# A nanobody meets an ASCH domain

Let's begin with an arginine. It sits on a strand of our target, an ASCH domain-containing protein from Candidatus Magasanikbacteria, and offers a binder a positive charge, a long side chain to lean on, and a backbone open to hydrogen bonding.

Here is the target: MEKTVMRMMRVKRQYFNAILAGTKPLEVRVGYSNIKGIKKGEHIRLECGRHYGIVEVADVRIYPTFAEMLAHEKAGQIVPDDSARALNILRSIYPKEKEDLGVYVFQFKVIKKATGN

And here is our starting nanobody: QVQLQESGGGLVQAGESLRLSCAASGGTFSDYDMGWFRQAPGKEREFVASIWYNGINTYAMDFVKGRFTISRDNSKNTLYLQMNSLKPEDTAVYYCAATDGGEFVESEEYYDYWGQGTQVTVSS

Folding the sequences together gives this model.
Amino acid sequence: MEKTVMRMMRVKRQYFNAILAGTKPLEVRVGYSNIKGIKKGEHIRLECGRHYGIVEVADVRIYPTFAEMLAHEKAGQIVPDDSARALNILRSIYPKEKEDLGVYVFQFKVIKKATGN
Amino acid sequence: QVQLQESGGGLVQAGESLRLSCAASGGTFSDYDMGWFRQAPGKEREFVASIWYNGINTYAMDFVKGRFTISRDNSKNTLYLQMNSLKPEDTAVYYCAATDGGEFVESEEYYDYWGQGTQVTVSS
């Protein structure tokens, strides 16, 4: 295969900047069907507005709840600027029925730093 | 940074239409994803619809789907909400909001900038 279709993830600017600077290596999502299909070794195009970067999925870890995930993961690698409130932040983004889809942690390795279109 | 101002609210009868506008100033409008929220008397503010910076990708809640259309004109720095077939339960203060990137989210915490709101009242 010469070139594969690259998945895209949209992220908020503060997290986009942190991911591509290497200070937020862990991205947390809930188990929508497109999230469940993401595999270790896959390259992902991260987008924020018209800017993008590329990361590799170095690892995928799955948990039943945000609380259980935070018992095993470093909150500072998920929410670098506000790690003490990580659980509250995640629950404000994802209601309980979305958390029930499963909690996915993607560990990123930066491949291409942010560029503008 | 970006400032938002809604307009176009008012009093209408059930079944009528309104178009809300949200004028943006300060910052670069095309860097922002935009959303509409509403707050009925005695209720919490709720998500209505969102649109990506590019004006193409949209998402709307089921309770307004088919009746409300979100759109934007980046050349005029303006976000719109076309509200058709209005019902008394659509009565609320409507807010536009902006975020500098992210997924389609129903959570108001994803939006950093907010307008002051415009009142929509739908009588039976």

None of these binders has been made or tested; all structures and binding effects are predictions. Numbering runs sequentially along each chain, not by an antibody scheme.

Our arginine is the target's Arg10. The binder's Asp33 forms a salt bridge with it, Trp52 rests against it, and Gly102 and Glu103 hydrogen-bond to it. Around it, the target's Lys12, Arg29 and Arg50 pair with the binder's Asp112, Glu103 and Asp31, respectively. This design is our first running best, and each variant builds on whichever design holds that place.

## Glutamate 109 to alanine

The glutamate 109 to alanine variant is predicted to leave this binder better able to bind the target. Both side chains, in the binding loop CDR3, lie against the target's helical Ser92. Alanine may simply supply that contact without a long, charged chain to accommodate. We keep it.

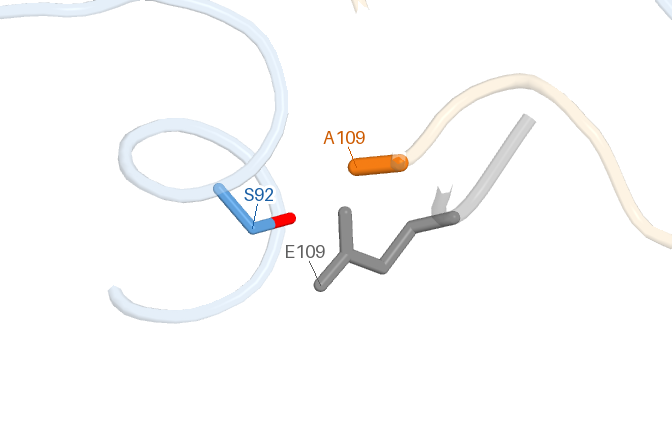
Glutamate 109 to alanine beside Ser92, with the old side chain gray, the new one orange and the target blue. Each close-up shows one of several predicted models, with close polar atoms joined by dashes; the text counts only contacts that most of the models share.

## Aspartate 33 to glutamate, glycine 101 to aspartate

In silico, with aspartate 33 to glutamate and glycine 101 to aspartate, affinity declines sharply relative to the running best. No reliable bound arrangement emerges. The longer acid could misplace CDR1's salt bridge to the target's Arg10, or the new aspartate could crowd target residues 10 to 12, which glycine only grazes.

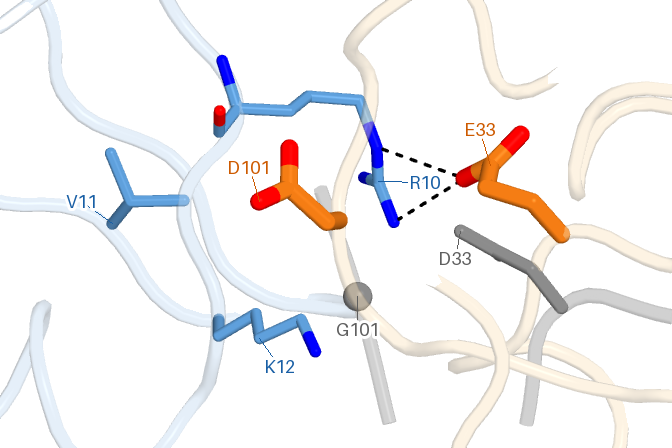
Aspartate 33 to glutamate and glycine 101 to aspartate, with the target's Arg10, Val11 and Lys12.

## Aspartate 33 to arginine, glycine 102 to lysine

When aspartate 33 to arginine and glycine 102 to lysine are modeled, the complex is greatly destabilized. Both original residues engage the target's Arg10, by salt bridge and backbone hydrogen bond respectively. The variant's placement is uncertain, but repulsion between that arginine and the added positive charges is plausible.

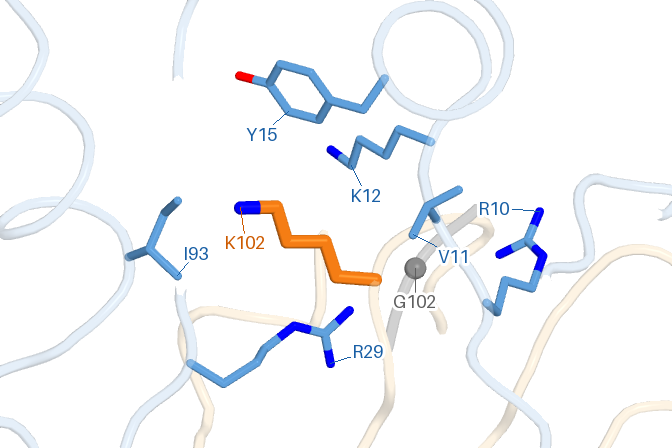
Glycine 102 to lysine, with target residues including Arg10, Lys12 and Arg29.

## Tryptophan 52 to phenylalanine, alanine 109 to glutamate

Now take tryptophan 52 to phenylalanine with alanine 109 to glutamate: by prediction, a far poorer binder than the running best. We shrink the CDR2 ring that covers the target's Met8 and Arg10 while undoing our gain beside its Ser92. Either could contribute, and we have no trustworthy new contacts to inspect.

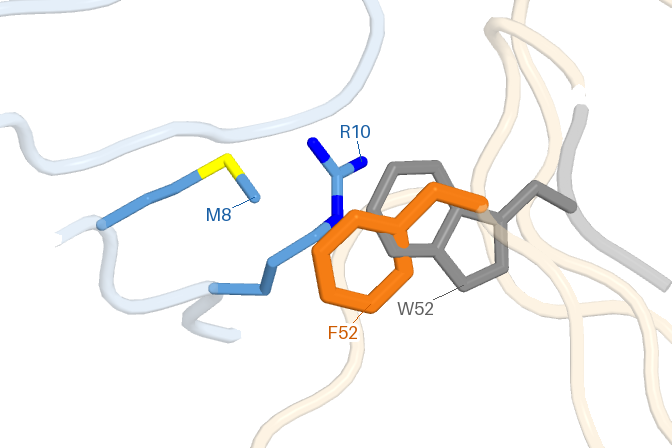
Tryptophan 52 to phenylalanine, with the target's Met8 and Arg10.

## Aspartate 31 to serine, aspartate 33 to asparagine

The model suggests that aspartate 31 to serine with aspartate 33 to asparagine leaves affinity much lower than before. It cannot place this binder with confidence. In the running best, Asp31 only brushes the target's Arg50, so the lost charge opposite Arg10 is a natural suspect, though the pair doesn't isolate it.

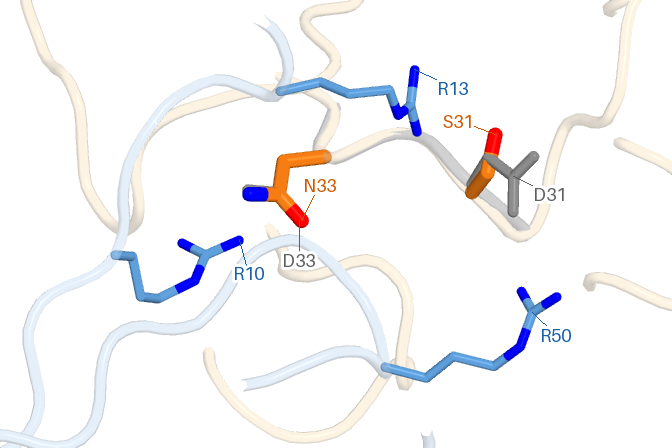
Aspartate 31 to serine and aspartate 33 to asparagine, laid onto the earlier pose beside the target's Arg10, Arg13 and Arg50.

## Aspartate 33 to tyrosine, glycine 101 to phenylalanine

For predicted binding, aspartate 33 to tyrosine with glycine 101 to phenylalanine is severely detrimental. One ring replaces the acid paired with the target's Arg10; the other adds bulk where glycine skims the surface. Without a dependable structure, we can only suspect lost charge pairing, crowding, or both.

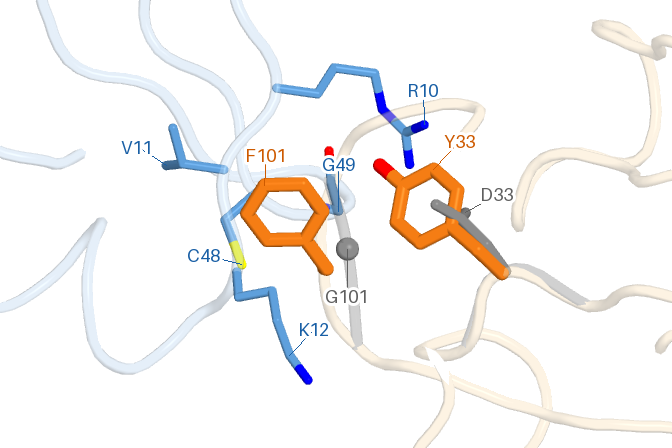
Aspartate 33 to tyrosine and glycine 101 to phenylalanine, laid onto the earlier pose near the target's Arg10, Lys12 and Gly49.

## Threonine 99 to arginine, glycine 101 to asparagine

The variant with threonine 99 to arginine and glycine 101 to asparagine is expected to be far less able to bind. Both original residues lightly touch the target's Lys12, and the new contacts are unresolved. Arginine might repel that lysine, and asparagine might lack room.

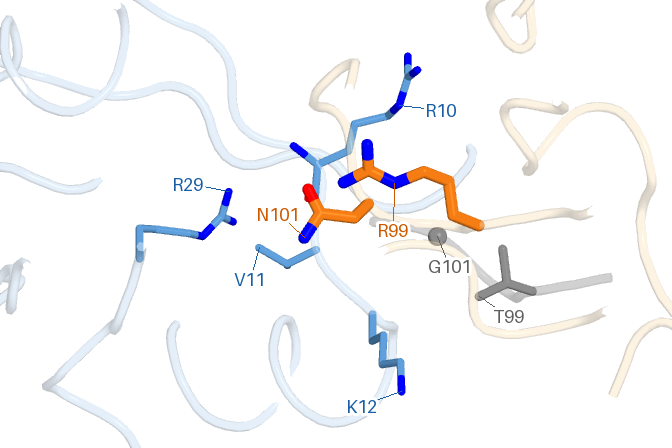
Threonine 99 to arginine and glycine 101 to asparagine, with the target's Arg10, Val11, Lys12 and Arg29.

## Threonine 99 to valine, glycine 101 to aspartate

With threonine 99 to valine and glycine 101 to aspartate, computed affinity falls far below the running best. You might expect an acid to suit the target's nearby Lys12, yet no convincing complex forms. Losing Gly101 is a recurring suspect, although so far always alongside another mutation.

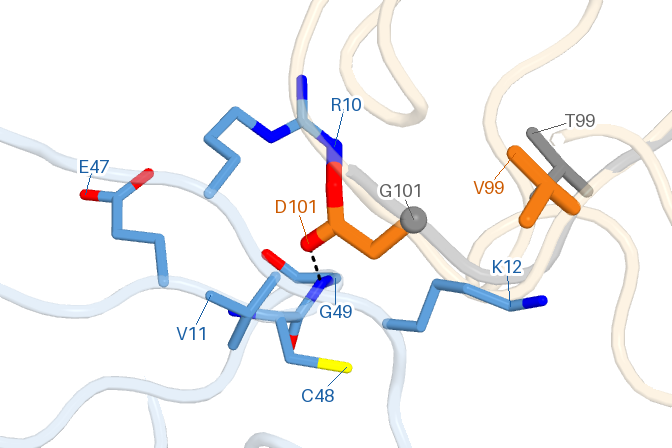
Threonine 99 to valine and glycine 101 to aspartate, with target residues including Arg10, Val11 and Lys12.

## Aspartate 100 to isoleucine, serine 107 to threonine

When aspartate 100 to isoleucine and serine 107 to threonine are modeled, the complex is strongly destabilized. Beforehand, Asp100 leans on the target's Arg13, and Ser107 hydrogen-bonds to the backbone of its Ile93. Afterward, the geometry is uncertain; lost polarity at 100 or an extra methyl at 107 could be responsible.

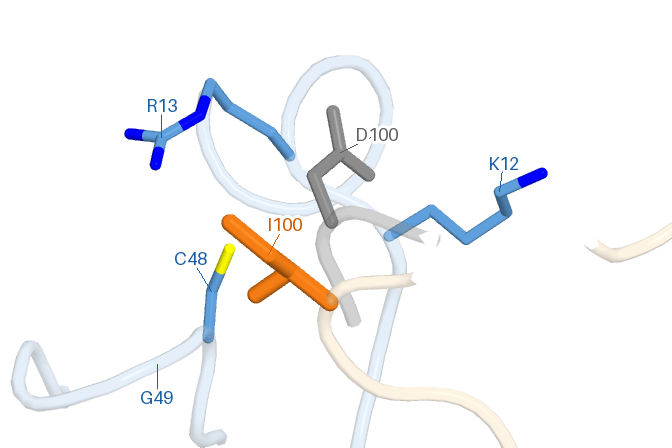
Aspartate 100 to isoleucine, with the target's Lys12, Arg13, Cys48 and Gly49.

## Glutamate 103 to aspartate

Next, glutamate 103 to aspartate: by prediction, a better binder than the running best. The shorter acid keeps the salt bridge to the target's Arg29 and the contacts with Arg10. It gives up packing against Met9 but gains a backbone-to-backbone hydrogen bond with Arg10, perhaps by letting CDR3 settle closer to the strand. We carry it forward with Ala109.

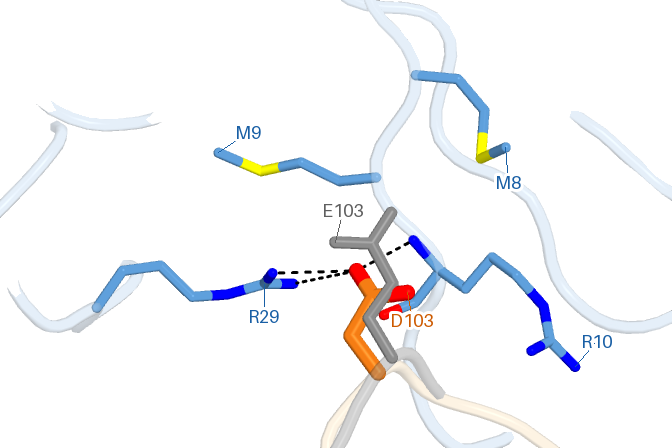
Glutamate 103 to aspartate, with the target's Met8, Met9, Arg10 and Arg29.

## Glycine 102 to tryptophan, phenylalanine 104 to tyrosine

The model suggests that glycine 102 to tryptophan with phenylalanine 104 to tyrosine leaves affinity far lower than before. Gly102's backbone bonds to the target's Arg10, while Phe104 nestles against its Arg29, Ile93 and Tyr94. Enlarging both may overfill this region, but there is no reliable structure to confirm that.

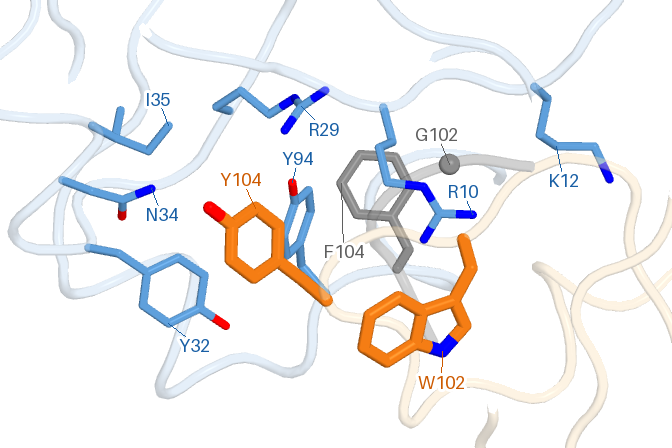
Glycine 102 to tryptophan and phenylalanine 104 to tyrosine, laid onto the earlier pose near the target's Arg10, Arg29 and Tyr94.

## Aspartate 100 to threonine, tyrosine 110 to glutamate

For predicted binding, aspartate 100 to threonine with tyrosine 110 to glutamate is beneficial. Threonine preserves the packing against the target's Arg13 and the hydrogen bond to its backbone. Position 110 trades contacts with the target's Lys12 for packing against Ile93.

Elsewhere, the binder's Asp103 exchanges its Arg10 contacts for Tyr94, and Phe104 reaches the target's Pro95. With so much shifting, neither mutation gets sole credit. Both stay.

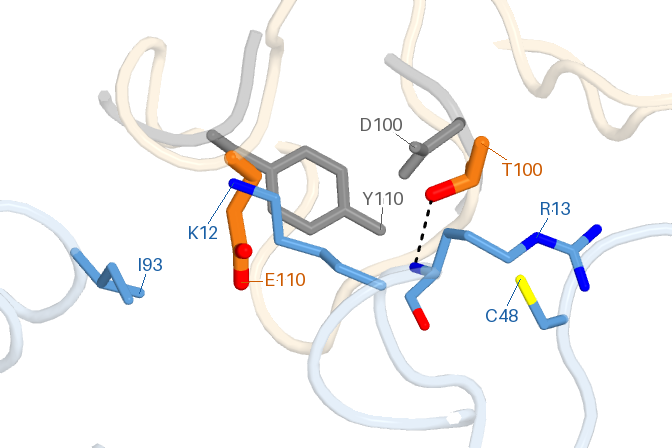
Aspartate 100 to threonine and tyrosine 110 to glutamate, with the target's Lys12, Arg13, Cys48 and Ile93.

## Tyrosine 53 to tryptophan

The tyrosine 53 to tryptophan variant is expected to be better able to bind. This CDR2 ring stays against the target's Gly49 and Arg50 but leaves Arg10, while the binder's Ser30 gains a hydrogen bond to Arg50. A broader ring may cover that target loop better. We keep the tryptophan.

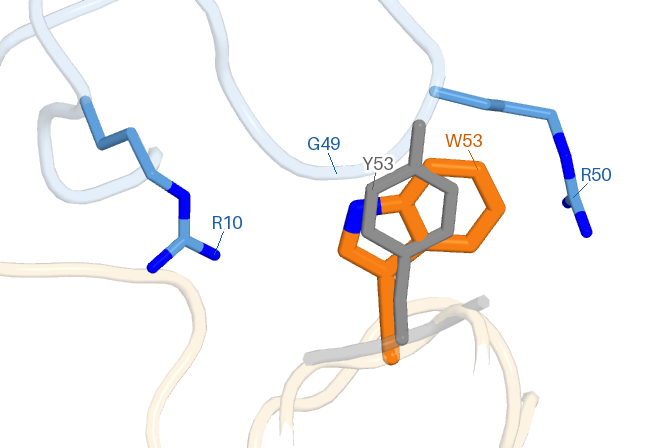
Tyrosine 53 to tryptophan, with the target's Arg10, Gly49 and Arg50.

## Glycine 101 to serine

In silico, the glycine 101 to serine variant's affinity drops steeply relative to the running best. Glycine scarcely touches the target's Val11 and Lys12, yet even this small substitution, on its own, leaves no credible bound arrangement. The loop probably needs glycine's tiny size or its unusual backbone freedom.

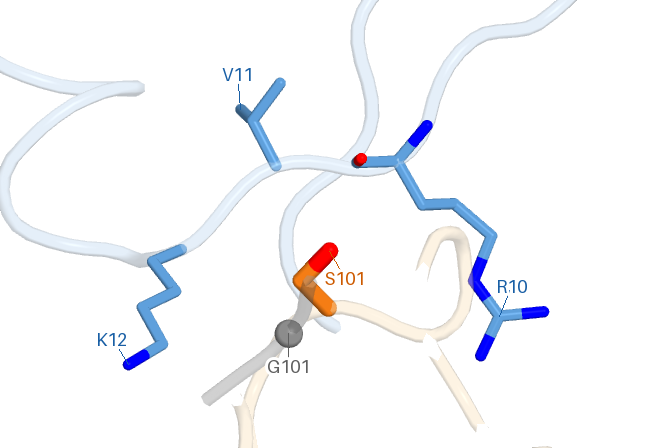
Glycine 101 to serine, with the target's Arg10, Val11 and Lys12.

## Alanine 109 to glutamine

When alanine 109 to glutamine is modeled, the complex is greatly destabilized. Alanine touches the target's Ser92 and Ile93, whereas glutamine retains only Ser92. That hardly explains so large a loss, but since glutamate also trails alanine, length seems a likelier problem than charge.

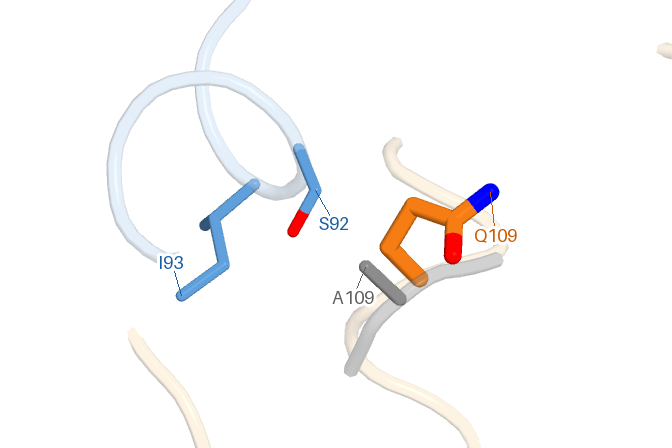
Alanine 109 to glutamine, with the target's Ser92 and Ile93.

## Aspartate 31 to asparagine

Consider aspartate 31 to asparagine: by prediction, a poorer binder than the running best. At this stage Asp31 forms a salt bridge with the target's Arg50, and asparagine makes only glancing contact. Their shapes are similar, so the charge probably matters. The aspartate stays.

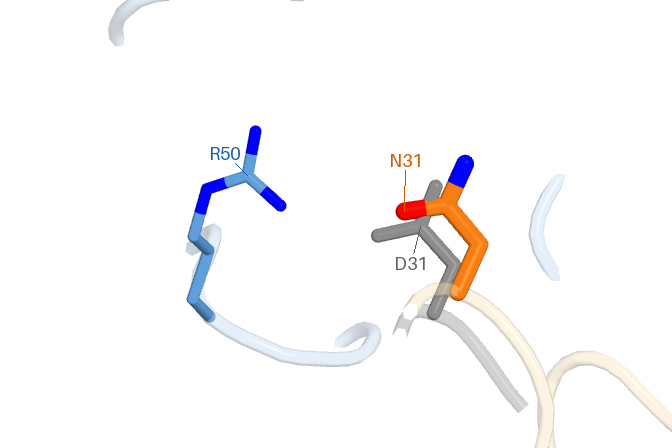
Aspartate 31 to asparagine, with the target's Arg50.

## Glycine 102 to histidine, phenylalanine 104 to glutamate

The model suggests that glycine 102 to histidine with phenylalanine 104 to glutamate leaves affinity higher than before. Histidine, like glycine, makes only light contact, though it extends to the target's Glu27, Arg29 and Tyr94. Glutamate keeps the packing against Ile93 and Tyr94, gives up Pro95 and Lys98, and both touches and hydrogen-bonds to the target's Tyr32.

Meanwhile, the binder's Gly101 gains a backbone-to-backbone hydrogen bond with Lys12, and Asp103 returns to Arg10, losing its Tyr94 contacts and its packing against Arg29. The gain may come from reseating the loop as a whole. We keep both mutations.

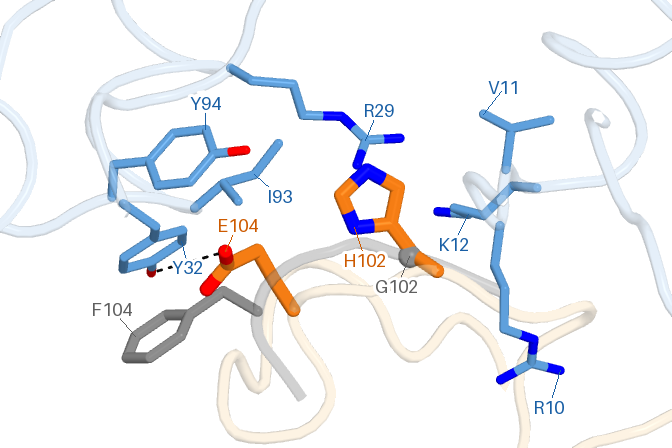
Glycine 102 to histidine and phenylalanine 104 to glutamate, with target residues including Arg10, Tyr32, Ile93 and Tyr94.

## What this target wants

That variant is our overall best, predicted to bind far better than the start. It carries Trp53, Thr100, His102, Asp103, Glu104, Ala109 and Glu110.

Here is its sequence: QVQLQESGGGLVQAGESLRLSCAASGGTFSDYDMGWFRQAPGKEREFVASIWWNGINTYAMDFVKGRFTISRDNSKNTLYLQMNSLKPEDTAVYYCAATTGHDEVESEAEYDYWGQGTQVTVSS

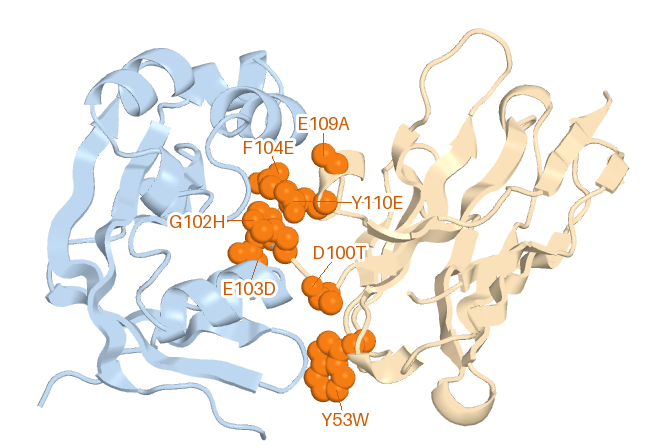
The final complex, with the target pale blue, the binder pale orange and side chains that differ from the start as orange spheres.

The predictions favor acids facing the target's positive charges: Asp33 at Arg10, Asp103 at Arg29, and Glu110 and Asp112 at Lys12. They also favor keeping Asp31, although its bridge to Arg50 comes and goes. In CDR2 they favor broad rings, with Trp52 over Met8 and Arg10, and Trp53 over Gly49 and Arg50.

In CDR3, the favored design uses polar side chains for hydrogen bonds: Thr100 to the target's Arg13 backbone, Glu104 to Tyr32, and Ser107 to the backbone of Ser92 and Ile93. Shorter side chains do better at binder positions 103 and 109, while 102 can accommodate histidine, at least alongside Glu104.

Finally, the predictions argue against replacing the binder's Gly101, lengthening Ala109 or neutralizing Asp31. They also suggest leaving Asp33 alone, though every mutation there comes paired with another.